Researcher: The target is Immunity protein 50 from Pseudomonas, and its site is a set of strands with their adjoining loops. The binder is a 79-residue minibinder.

Target sequence: MRPLEMSFEGIEKLSIIPDFDFYNLNLVLGLSLQRENMGHAVDTYRVTLEMLYESEQSAFEVVLEFTGVRRLVVPDVCGSFYLSEVEVDDVSADQLEGVKYSLKDYGGTGFEVLAREFSVVSCKQNL

Starting binder: NPDPPDLSINLEWYRESEDDPRIRVEVESGGRTVVLEGPDDRGAFARFVQEALRALGLESSSDLLVRERGNALNIELLN

Structure prediction before any mutation:
Amino acid sequence: MRPLEMSFEGIEKLSIIPDFDFYNLNLVLGLSLQRENMGHAVDTYRVTLEMLYESEQSAFEVVLEFTGVRRLVVPDVCGSFYLSEVEVDDVSADQLEGVKYSLKDYGGTGFEVLAREFSVVSCKQNL
Amino acid sequence: NPDPPDLSINLEWYRESEDDPRIRVEVESGGRTVVLEGPDDRGAFARFVQEALRALGLESSSDLLVRERGNALNIELLN
């Protein structure tokens, strides 16, 4: 299990989920890609993910946001957009200009986001 | 106050019933919107995104390269 040893905006919003681990953030309910024609092409891409975190007794809706997105790979999944082995990493040492965060599914789908900024926008318990 | 988006692609996966998975694709650019929605079978998401972009004249944009890669749509953001 990979603990939350990195810092990002909105990390405190995950505190309502006991023993939170991105590995258990599995179902994608929605994905938004937004490009703005601002005259500064490098910093105009935003990706928003609406995801479901399921534990044994509770489900939580978690909204993630990436800005300064440099790569987005969306797999052709059927039935359910399920990511079985999600990892979020600080990849600053990989020397990619303007990229600090990586979200990847290592469970075989190939879903991937590379971005400058990463945040948790909201985390809410489903009843 | 952010400027209005120049391109927005919104993807939503949902079910009409347990046996009927669905996908909705909405692409908006320059005040025009294209929505494609239907069963989420093999290749549906990629077809819907490509058709919506084509309808808006965006499939060859220098800032957004859309390519199929196996059974996936690889949206590479060029800068």
């Amino acid at each position: 299990m990979r603990p939350l040893e990195m810092s990002f905006e909105g990390i405190e919003k995950l505190s309502i989920i006991p023993d939170f681990d991105f590995y258990n953030l599995n179902l994608v309910l929605g994905l938004s890609l937004q490009r703005e024609n601002m005259g500064h092409a490098v910093d105009t891409y935003r990706v928003t993910l609406e995801m479901l975190y399921e534990s044994e007794q509770s489900a939580f809706e978690v909204v993630l946001e990436f800005t300064g997105v440099r790569r987005l790979v969306v797999p052709d999944v059927c039935g359910s957009f399920y990511l079985s082995e999600v990892e979020v990493d600080d990849v600053s040492a990989d020397q990619l200009e303007g990229v600090k965060y990586s979200l990847k599914d290592y469970g075989g789908t190939g879903f991937e986001v590379l971005a400058r900024e990463f945040s948790v926008v909201s985390c809410k318990q489903n009843l | 106050n952010p400027d209005p988006p120049d391109l927005s692609i919104n993807l939503e996966w949902y079910r009409e019933s347990e046996d009927d998975p669905r996908i909705r694709v909405e692409v908006e650019s320059g005040g025009r919107t294209v929505v494609l929605e239907g069963p989420d079978d093999r290749g549906a998401f990629a077809r819907f995104v490509q058709e919506a972009l084509r309808a808006l004249g965006l499939e060859s944009s220098s800032d957004l390269l859309v390519r199929e890669r196996g059974n996936a749509l690889n949206i590479e953001l060029l800068n």

How do they meet?

Modeller: Binder strand 1 pairs with the target backbone from L29 to R35, and binder strand 5 with target L72 to D76. Nothing here is measured: the structures are predicted, and each effect is judged by how a model scores the interface.

Researcher: What does G43K/N74I/E76D/L77V do? Binder G43 hydrogen-bonds to target D76, N74 grazes target V73, E76 forms a salt bridge with target R71, and L77 rests against target Y45, V69 and R70.

Modeller: Computed binding is about unchanged, so the start remains the best design so far. Binder D76 keeps the salt bridge, V77 keeps leucine's partners, and K43 and I74 lean on target D76 and V73, respectively. The shorter side chains at 76 and 77 probably preserve the chemistry needed.

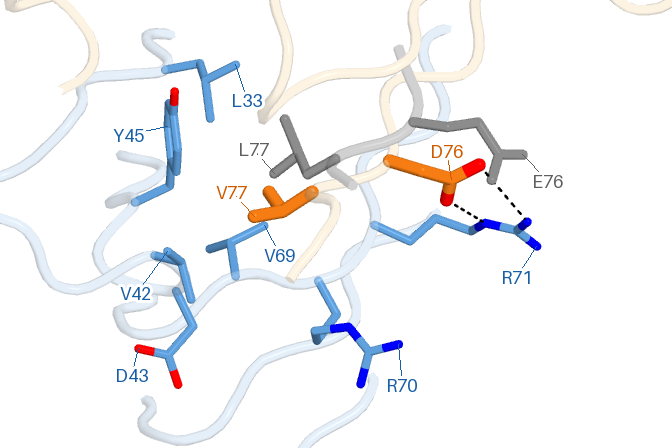
L77V and E76D near target Y45, V69, R70 and R71, with old side chains gray, new ones orange and target residues blue. Here and below, any dashes link polar atoms that lie close in one sampled model; the discussion ignores those that don't recur across predictions.

Researcher: And R42P/A72R? Binder R42 brushes target D76 and C78, and binder A72 lies lightly against target V74 to D76.

Modeller: That design is predicted to bind more weakly. It has no reliable placement, so new contacts are unknown. Proline may strain the loop, or arginine may crowd the strand pairing.

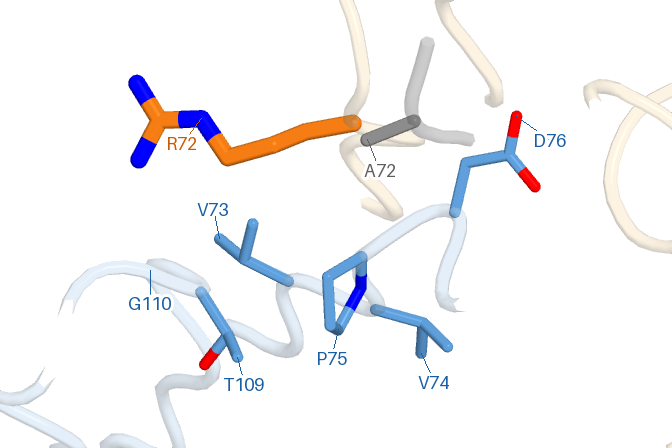
A72R beside target V73, V74, P75 and D76.

Researcher: What about L77W alone, at the leucine against target Y45, V69 and R70?

Modeller: Computed binding goes down, and the complex becomes uncertain. Since valine is tolerated there, the likely problem is a ring too large for the space.

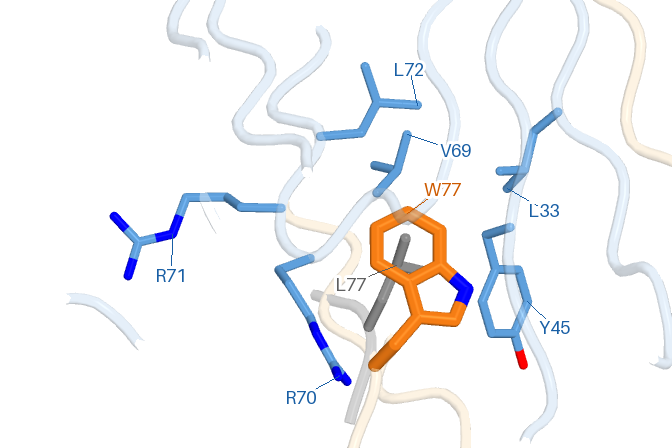
L77W among target L33, Y45, V69 and R70.

Researcher: Take N71D/A72R/N74T/L77R. Binder N71 pairs with the backbone of target D76, binder A72 and N74 skim the same stretch, and L77 meets target Y45.

Modeller: The set is computed to be unfavorable, with no dependable pose. Arginine at 77 would put a long, charged group in a largely nonpolar spot, though any of the edits could contribute.

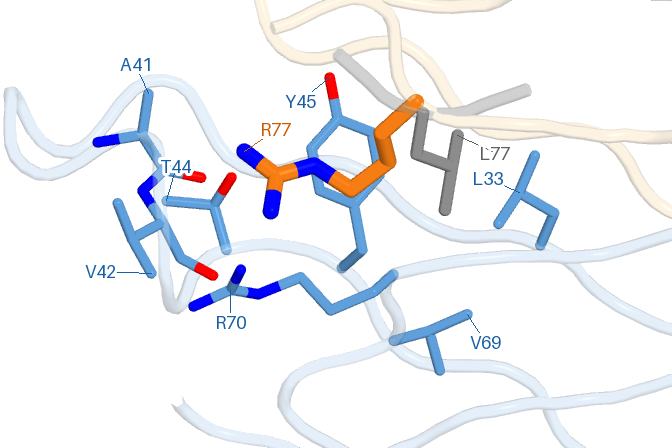
L77R near target Y45, V69 and R70, with the variant laid onto the earlier design's pose.

Researcher: How does L11Y/R42V fare? Binder L11 both pairs with and rests on target L31, while R42 only grazes target D76 and C78.

Modeller: It is inferior by the score, and its contacts are unresolved. Tyrosine may fit poorly against the target leucine, but its effect cannot be separated from that of R42V.

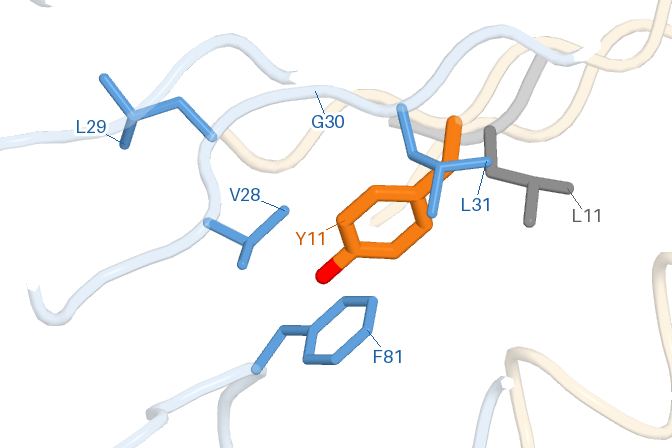
L11Y beside target V28, L31 and F81.

Researcher: And I9F/L11N/F45W/N79G? Binder I9 and L11 lie against target L33 and L31, F45 covers target V74 to D76, and N79 just reaches target R70.

Modeller: Together they are predicted to be harmful. No trustworthy arrangement emerges. Larger rings could crowd the interface, and asparagine is a poor strand former with little nonpolar surface to offer.

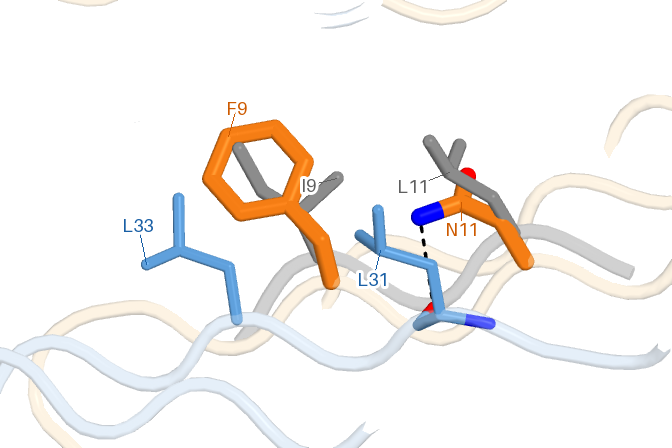
I9F and L11N opposite target L31 and L33.

Researcher: What happens with I9K/A72K? Binder I9 has backbone and packing contacts with target L33, whereas A72 hardly meets target V74 to D76.

Modeller: Computed binding goes down sharply. The pose is unreliable, but burying lysine's charge against a leucine is a plausible cost. A72K may share the blame, as both designs with arginine there also lose ground.

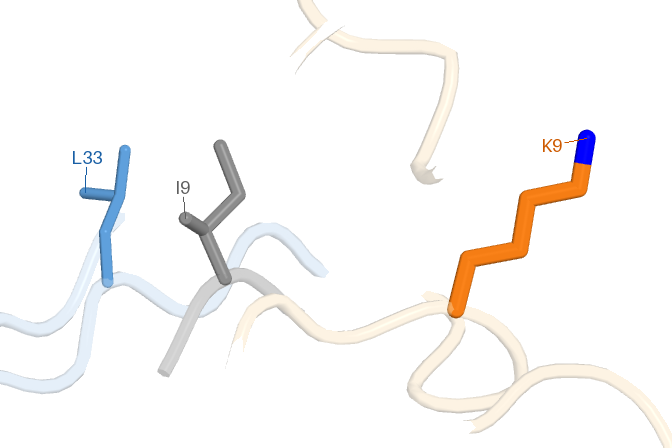
I9K beside target L33, with the variant laid onto the earlier design's pose.

Researcher: What about P21N, where the binder's strand 2 proline sits against target G79?

Modeller: It is predicted to be harmless, without displacing the start as the best design so far. Asparagine touches the same glycine, suggesting that this contact does not need proline's ring.

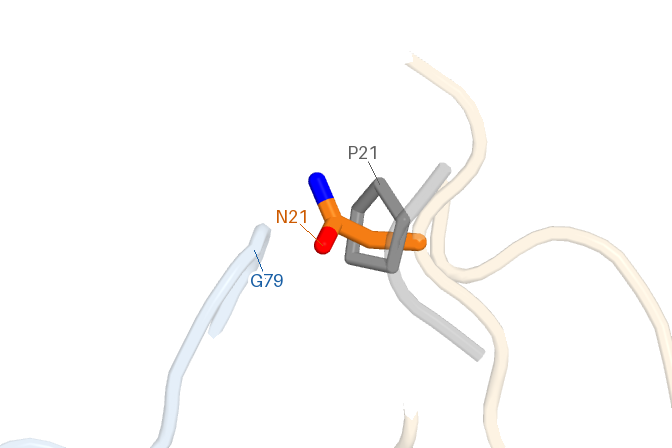
P21N next to target G79.

Researcher: Consider P21E/L73I/N74I/N79D. Binder P21 touches target G79, L73 pairs with target V74, N74 grazes target V73, and N79 brushes target R70.

Modeller: This design is predicted to bind more weakly, with no settled pose to explain why. N74I also appears in a neutral design, which points tentatively to the other edits or their combination.

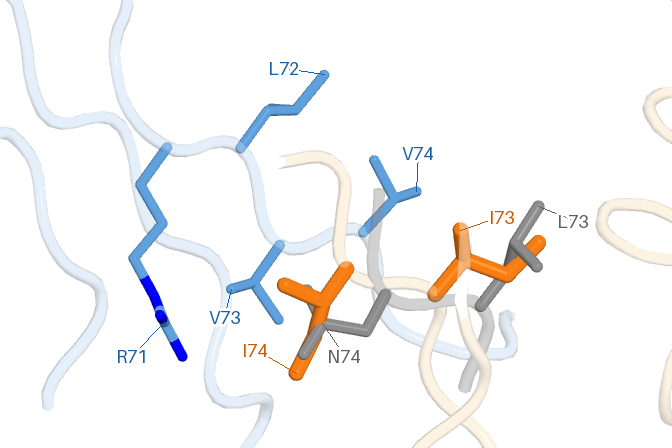
L73I and N74I along target R71 to V74.

Researcher: What does I9L/E12M/W13M/D63V do? On binder strand 1, I9 rests on target L33, E12 skims target L29 and G30, and W13 nestles among target V28, G30, L31 and F81. In a loop, binder D63 forms a salt bridge with target R35.

Modeller: It is computed to be strongly unfavorable. The new contacts cannot be read with any confidence. Methionine probably cannot cover the surface that tryptophan's broad ring does, and valine cannot make the salt bridge, but neither loss is tested alone.

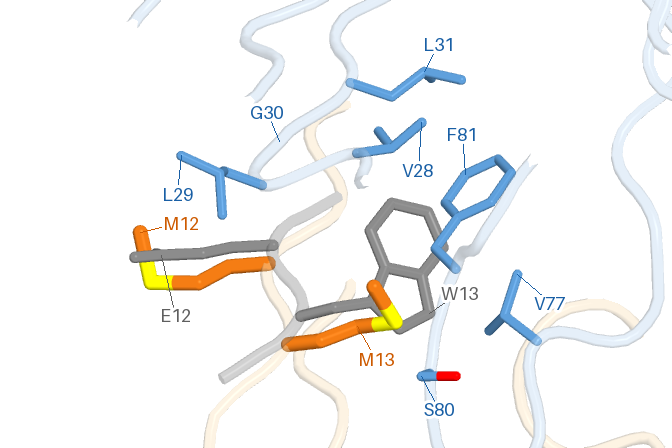
W13M and E12M near target V28, L29, G30, L31 and F81.

Researcher: And L73Y alone, at the strand 5 leucine whose backbone pairs with target V74?

Modeller: The edit is predicted to be harmful. Binder Y73 now pairs with target D76, displacing binder N71, and binder I75 moves from target L72 to V74. The strand appears to slip by two residues, perhaps to accommodate the ring, and in this design the shifted pairing seems to fit less well.

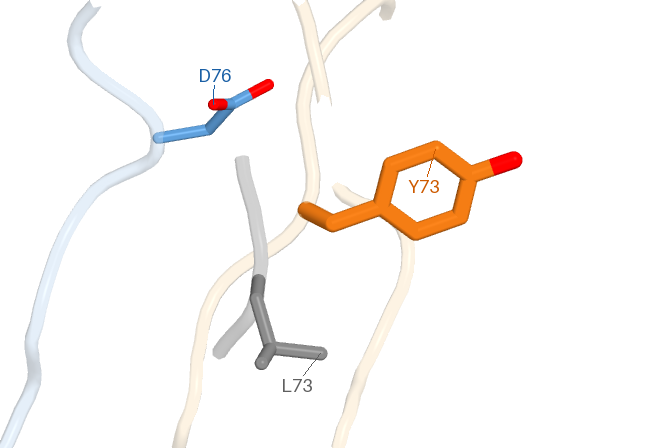
L73Y beside target D76, with the old binder laid onto the new pose.

Researcher: What about E12R? That strand 1 glutamate has only glancing contact with target L29 and G30.

Modeller: Computed binding goes up, and this becomes the best design so far, on which the next edits are made. Binder R12 forms a salt bridge with target E50. Replacing a negative charge with a long, positive side chain within reach of that glutamate is the likely benefit here.

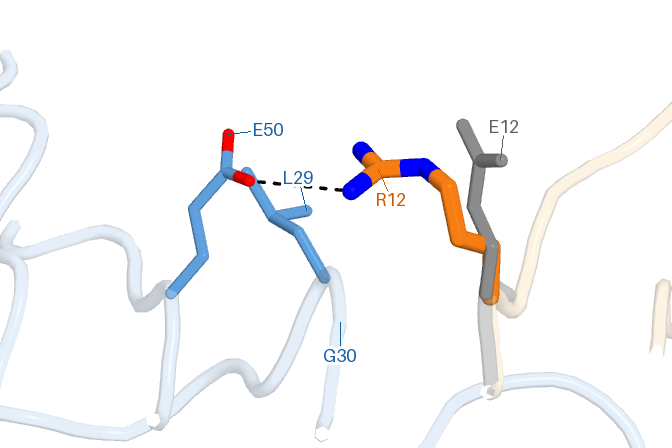
E12R with target L29, G30 and E50.

Researcher: How does D40S/S61A compare? Both are binder loop residues, with D40 at the fringe of target V77 to G79 and S61 now only brushing target R35.

Modeller: The pair is predicted to be helpful and joins E12R in the best design so far. Binder S40 settles against target G79 and hydrogen-bonds to its backbone, while A61 still scarcely reaches target R35. A small, uncharged side chain may approach that target loop more easily than aspartate. The contacts point toward position 40, although the edits are not separated.

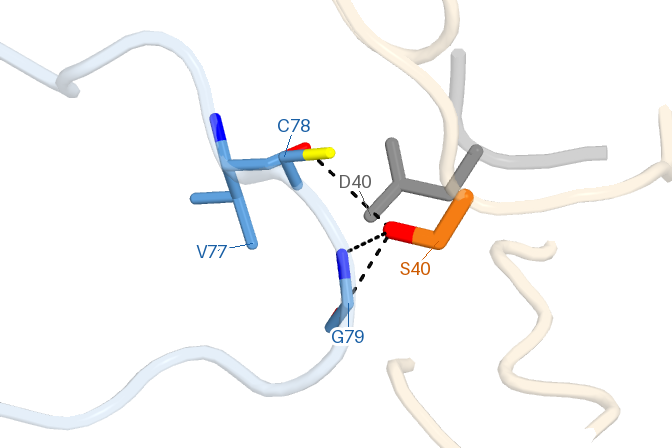
D40S beside target V77, C78 and G79.

Researcher: Take R12E/S40N/R69K/I75L. Binder R12 bridges to target E50, S40 bonds to target G79, R69 sits near the like charge of target R71, and I75 lightly meets target L33, L72 and V73.

Modeller: The design is level by the score, so none of these edits is carried forward. The salt bridge disappears, but binder N40 bonds to the backbone of target V77 and G79, K69 has no lasting target contact, and L75 pairs with target V74. Gains may offset the lost bridge, or the bridge may matter less once the loop around position 40 is engaged.

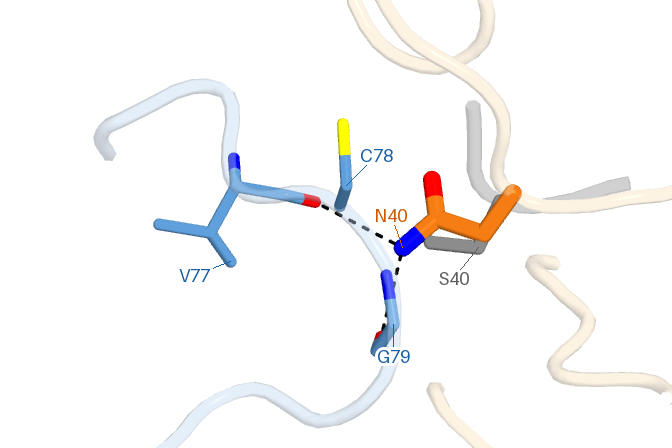
S40N beside target V77, C78 and G79.

Researcher: And L78V, at a leucine near the binder's end that makes no consistent contact with the target?

Modeller: Computed binding holds steady, and the best design so far keeps its leucine. Valine merely grazes target Y45. Exchanging one nonpolar residue for another at the rim probably gives little to gain or lose.

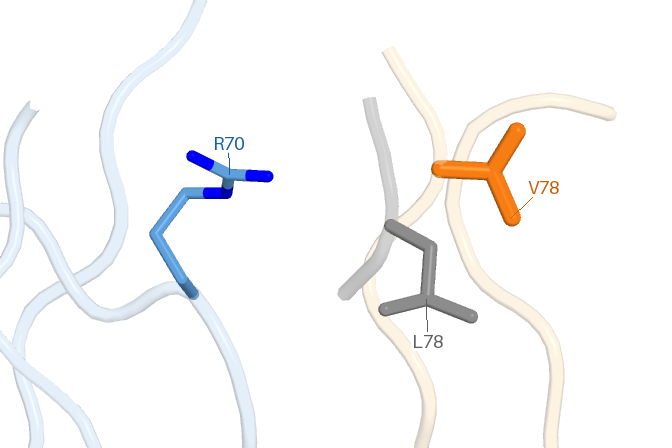
L78V near target R70.

Researcher: What happens with R12Y/F45Q/G70D/N74V? Binder R12 has its bridge to target E50, F45 on helix 1 leans on target V74, G70 has no regular partner, and N74 lies against target V73.

Modeller: This design is predicted to bind far more tightly, and all four edits enter the best design so far. Binder Q45 hydrogen-bonds to the backbone of target P75 and V77, and binder V74 stays against target V73. Binder Y12 and D70 make only faint contacts, so the bridge to target E50 is evidently dispensable here. Glutamine may satisfy backbone groups that phenylalanine cannot, and valine suits both a strand and a nonpolar neighbor, but no single edit can take the credit.

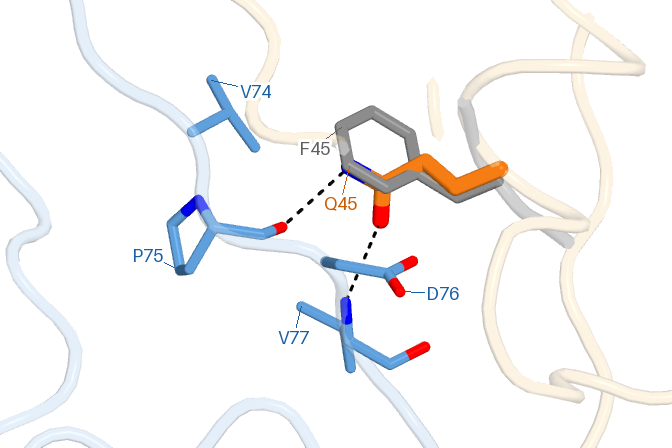
F45Q beside target V74, P75, D76 and V77.

Researcher: Consider W13Y/R42P/Q45L/V74N. Binder W13 now spans target V28, G30, L31, V74, V77 and F81. Binder R42 skims target D76 and C78, Q45 has those backbone bonds, and V74 touches target V73.

Modeller: It is far inferior by the score. Binder Y13 keeps the strand pairing with target L29, but its packing shrinks to target V77 and F81. Binder L45 rests on target V74 without glutamine's hydrogen bonds, while P42 meets target C78 and N74 remains on target V73. The smaller ring and the missing bonds are both plausible causes.

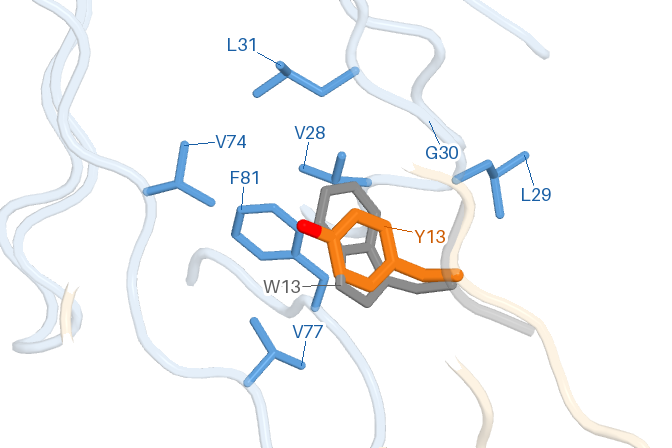
W13Y among target V28, L31, V74, V77 and F81.

Researcher: What about D63P/L73Y? Binder D63 now touches and hydrogen-bonds to target Y45, and L73 both pairs with and lies against target V74.

Modeller: Together they are predicted to be harmless, and the best design so far stays as it is. Binder P63 still leans on target Y45, while the backbone of Y73 bonds to target D76 instead of V74. Tyrosine at 73 is computed to be unfavorable in the starting design, so its cost seems to depend on the surrounding sequence. The contacts do not show what compensates here.

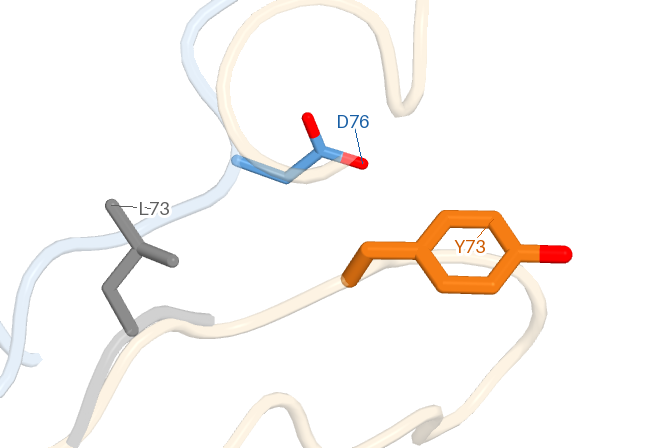
L73Y next to target D76, with the old binder laid onto the new pose.

Researcher: And W13T/R15H/S40Y/V74L? Binder W13 covers the nonpolar patch around target L31 and F81, R15 hydrogen-bonds to target S80, S40 bonds to the backbone of target G79, and V74 sits on target V73.

Modeller: Computed binding goes down steeply. Binder T13 bonds to the backbone of target V28 and L29 but packs only against target F81, and binder H15 and L74 are left with marginal contacts. Binder Y40 spreads across target V77 to F81, yet that does not rescue the design. Every design that replaces W13 fares much worse, which suggests that its ring matters, although other edits always accompany it.

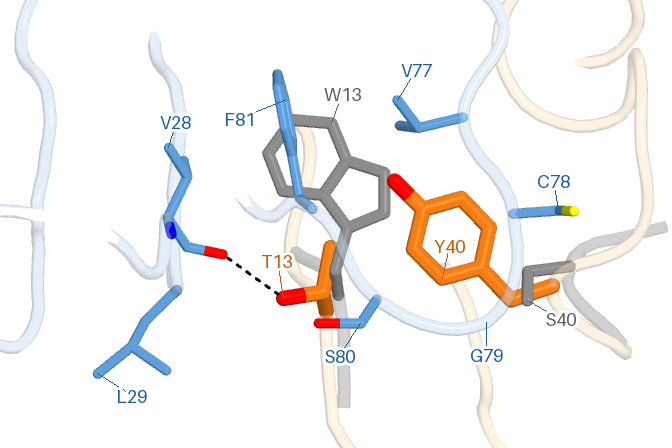
W13T and S40Y near target V28, L29 and V77 to F81.

Researcher: Which design is best overall?

Modeller: It is the one carrying E12Y/D40S/F45Q/S61A/G70D/N74V relative to the start. It is predicted to bind far more tightly than the start, and its interface is modelled with confidence.

Final binder: NPDPPDLSINLYWYRESEDDPRIRVEVESGGRTVVLEGPSDRGAQARFVQEALRALGLESASDLLVRERDNALVIELLN

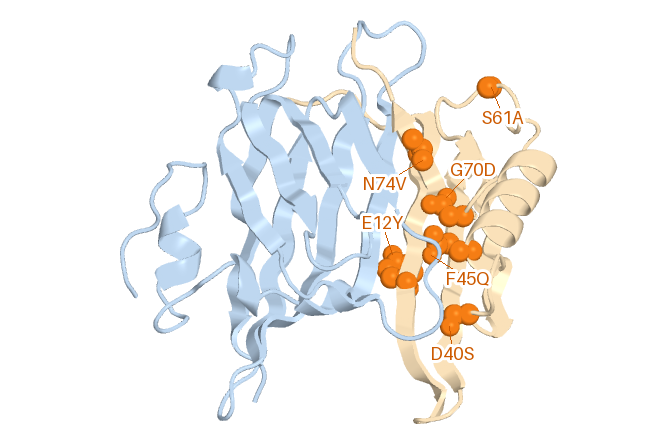
The whole final complex, with the target pale blue, the binder pale orange and the side chains that differ from the start as orange spheres.

Researcher: What does this target want from a binder?

Modeller: The predictions favor two paired strands, with binder strand 1 along target L29 to R35 and strand 5 along target R70 to V74. On strand 1, they favor aliphatic residues at 9 and 11, opposite target L33 and L31, and tryptophan at 13 across the nonpolar patch that includes target F81. Along strand 5 and just beyond it, the best design has aliphatic residues at 73, 74, 75 and 77, with an acidic residue at 76 facing target R71.

Near the target loop from P75 to G79, the predictions favor uncharged side chains that can hydrogen-bond to backbone, such as glutamine at binder 45 and serine, or perhaps asparagine, at 40. Binder positions 12 and 78 look more forgiving. The clearest thing to avoid is a bulky ring at 77, and tyrosine at 73 risks disturbing the strand pairing. With less certainty, since these edits come in groups, the predictions also argue against replacing W13, putting positive charges at 9, 72 or 77, and placing aromatic or polar residues at 9 and 11.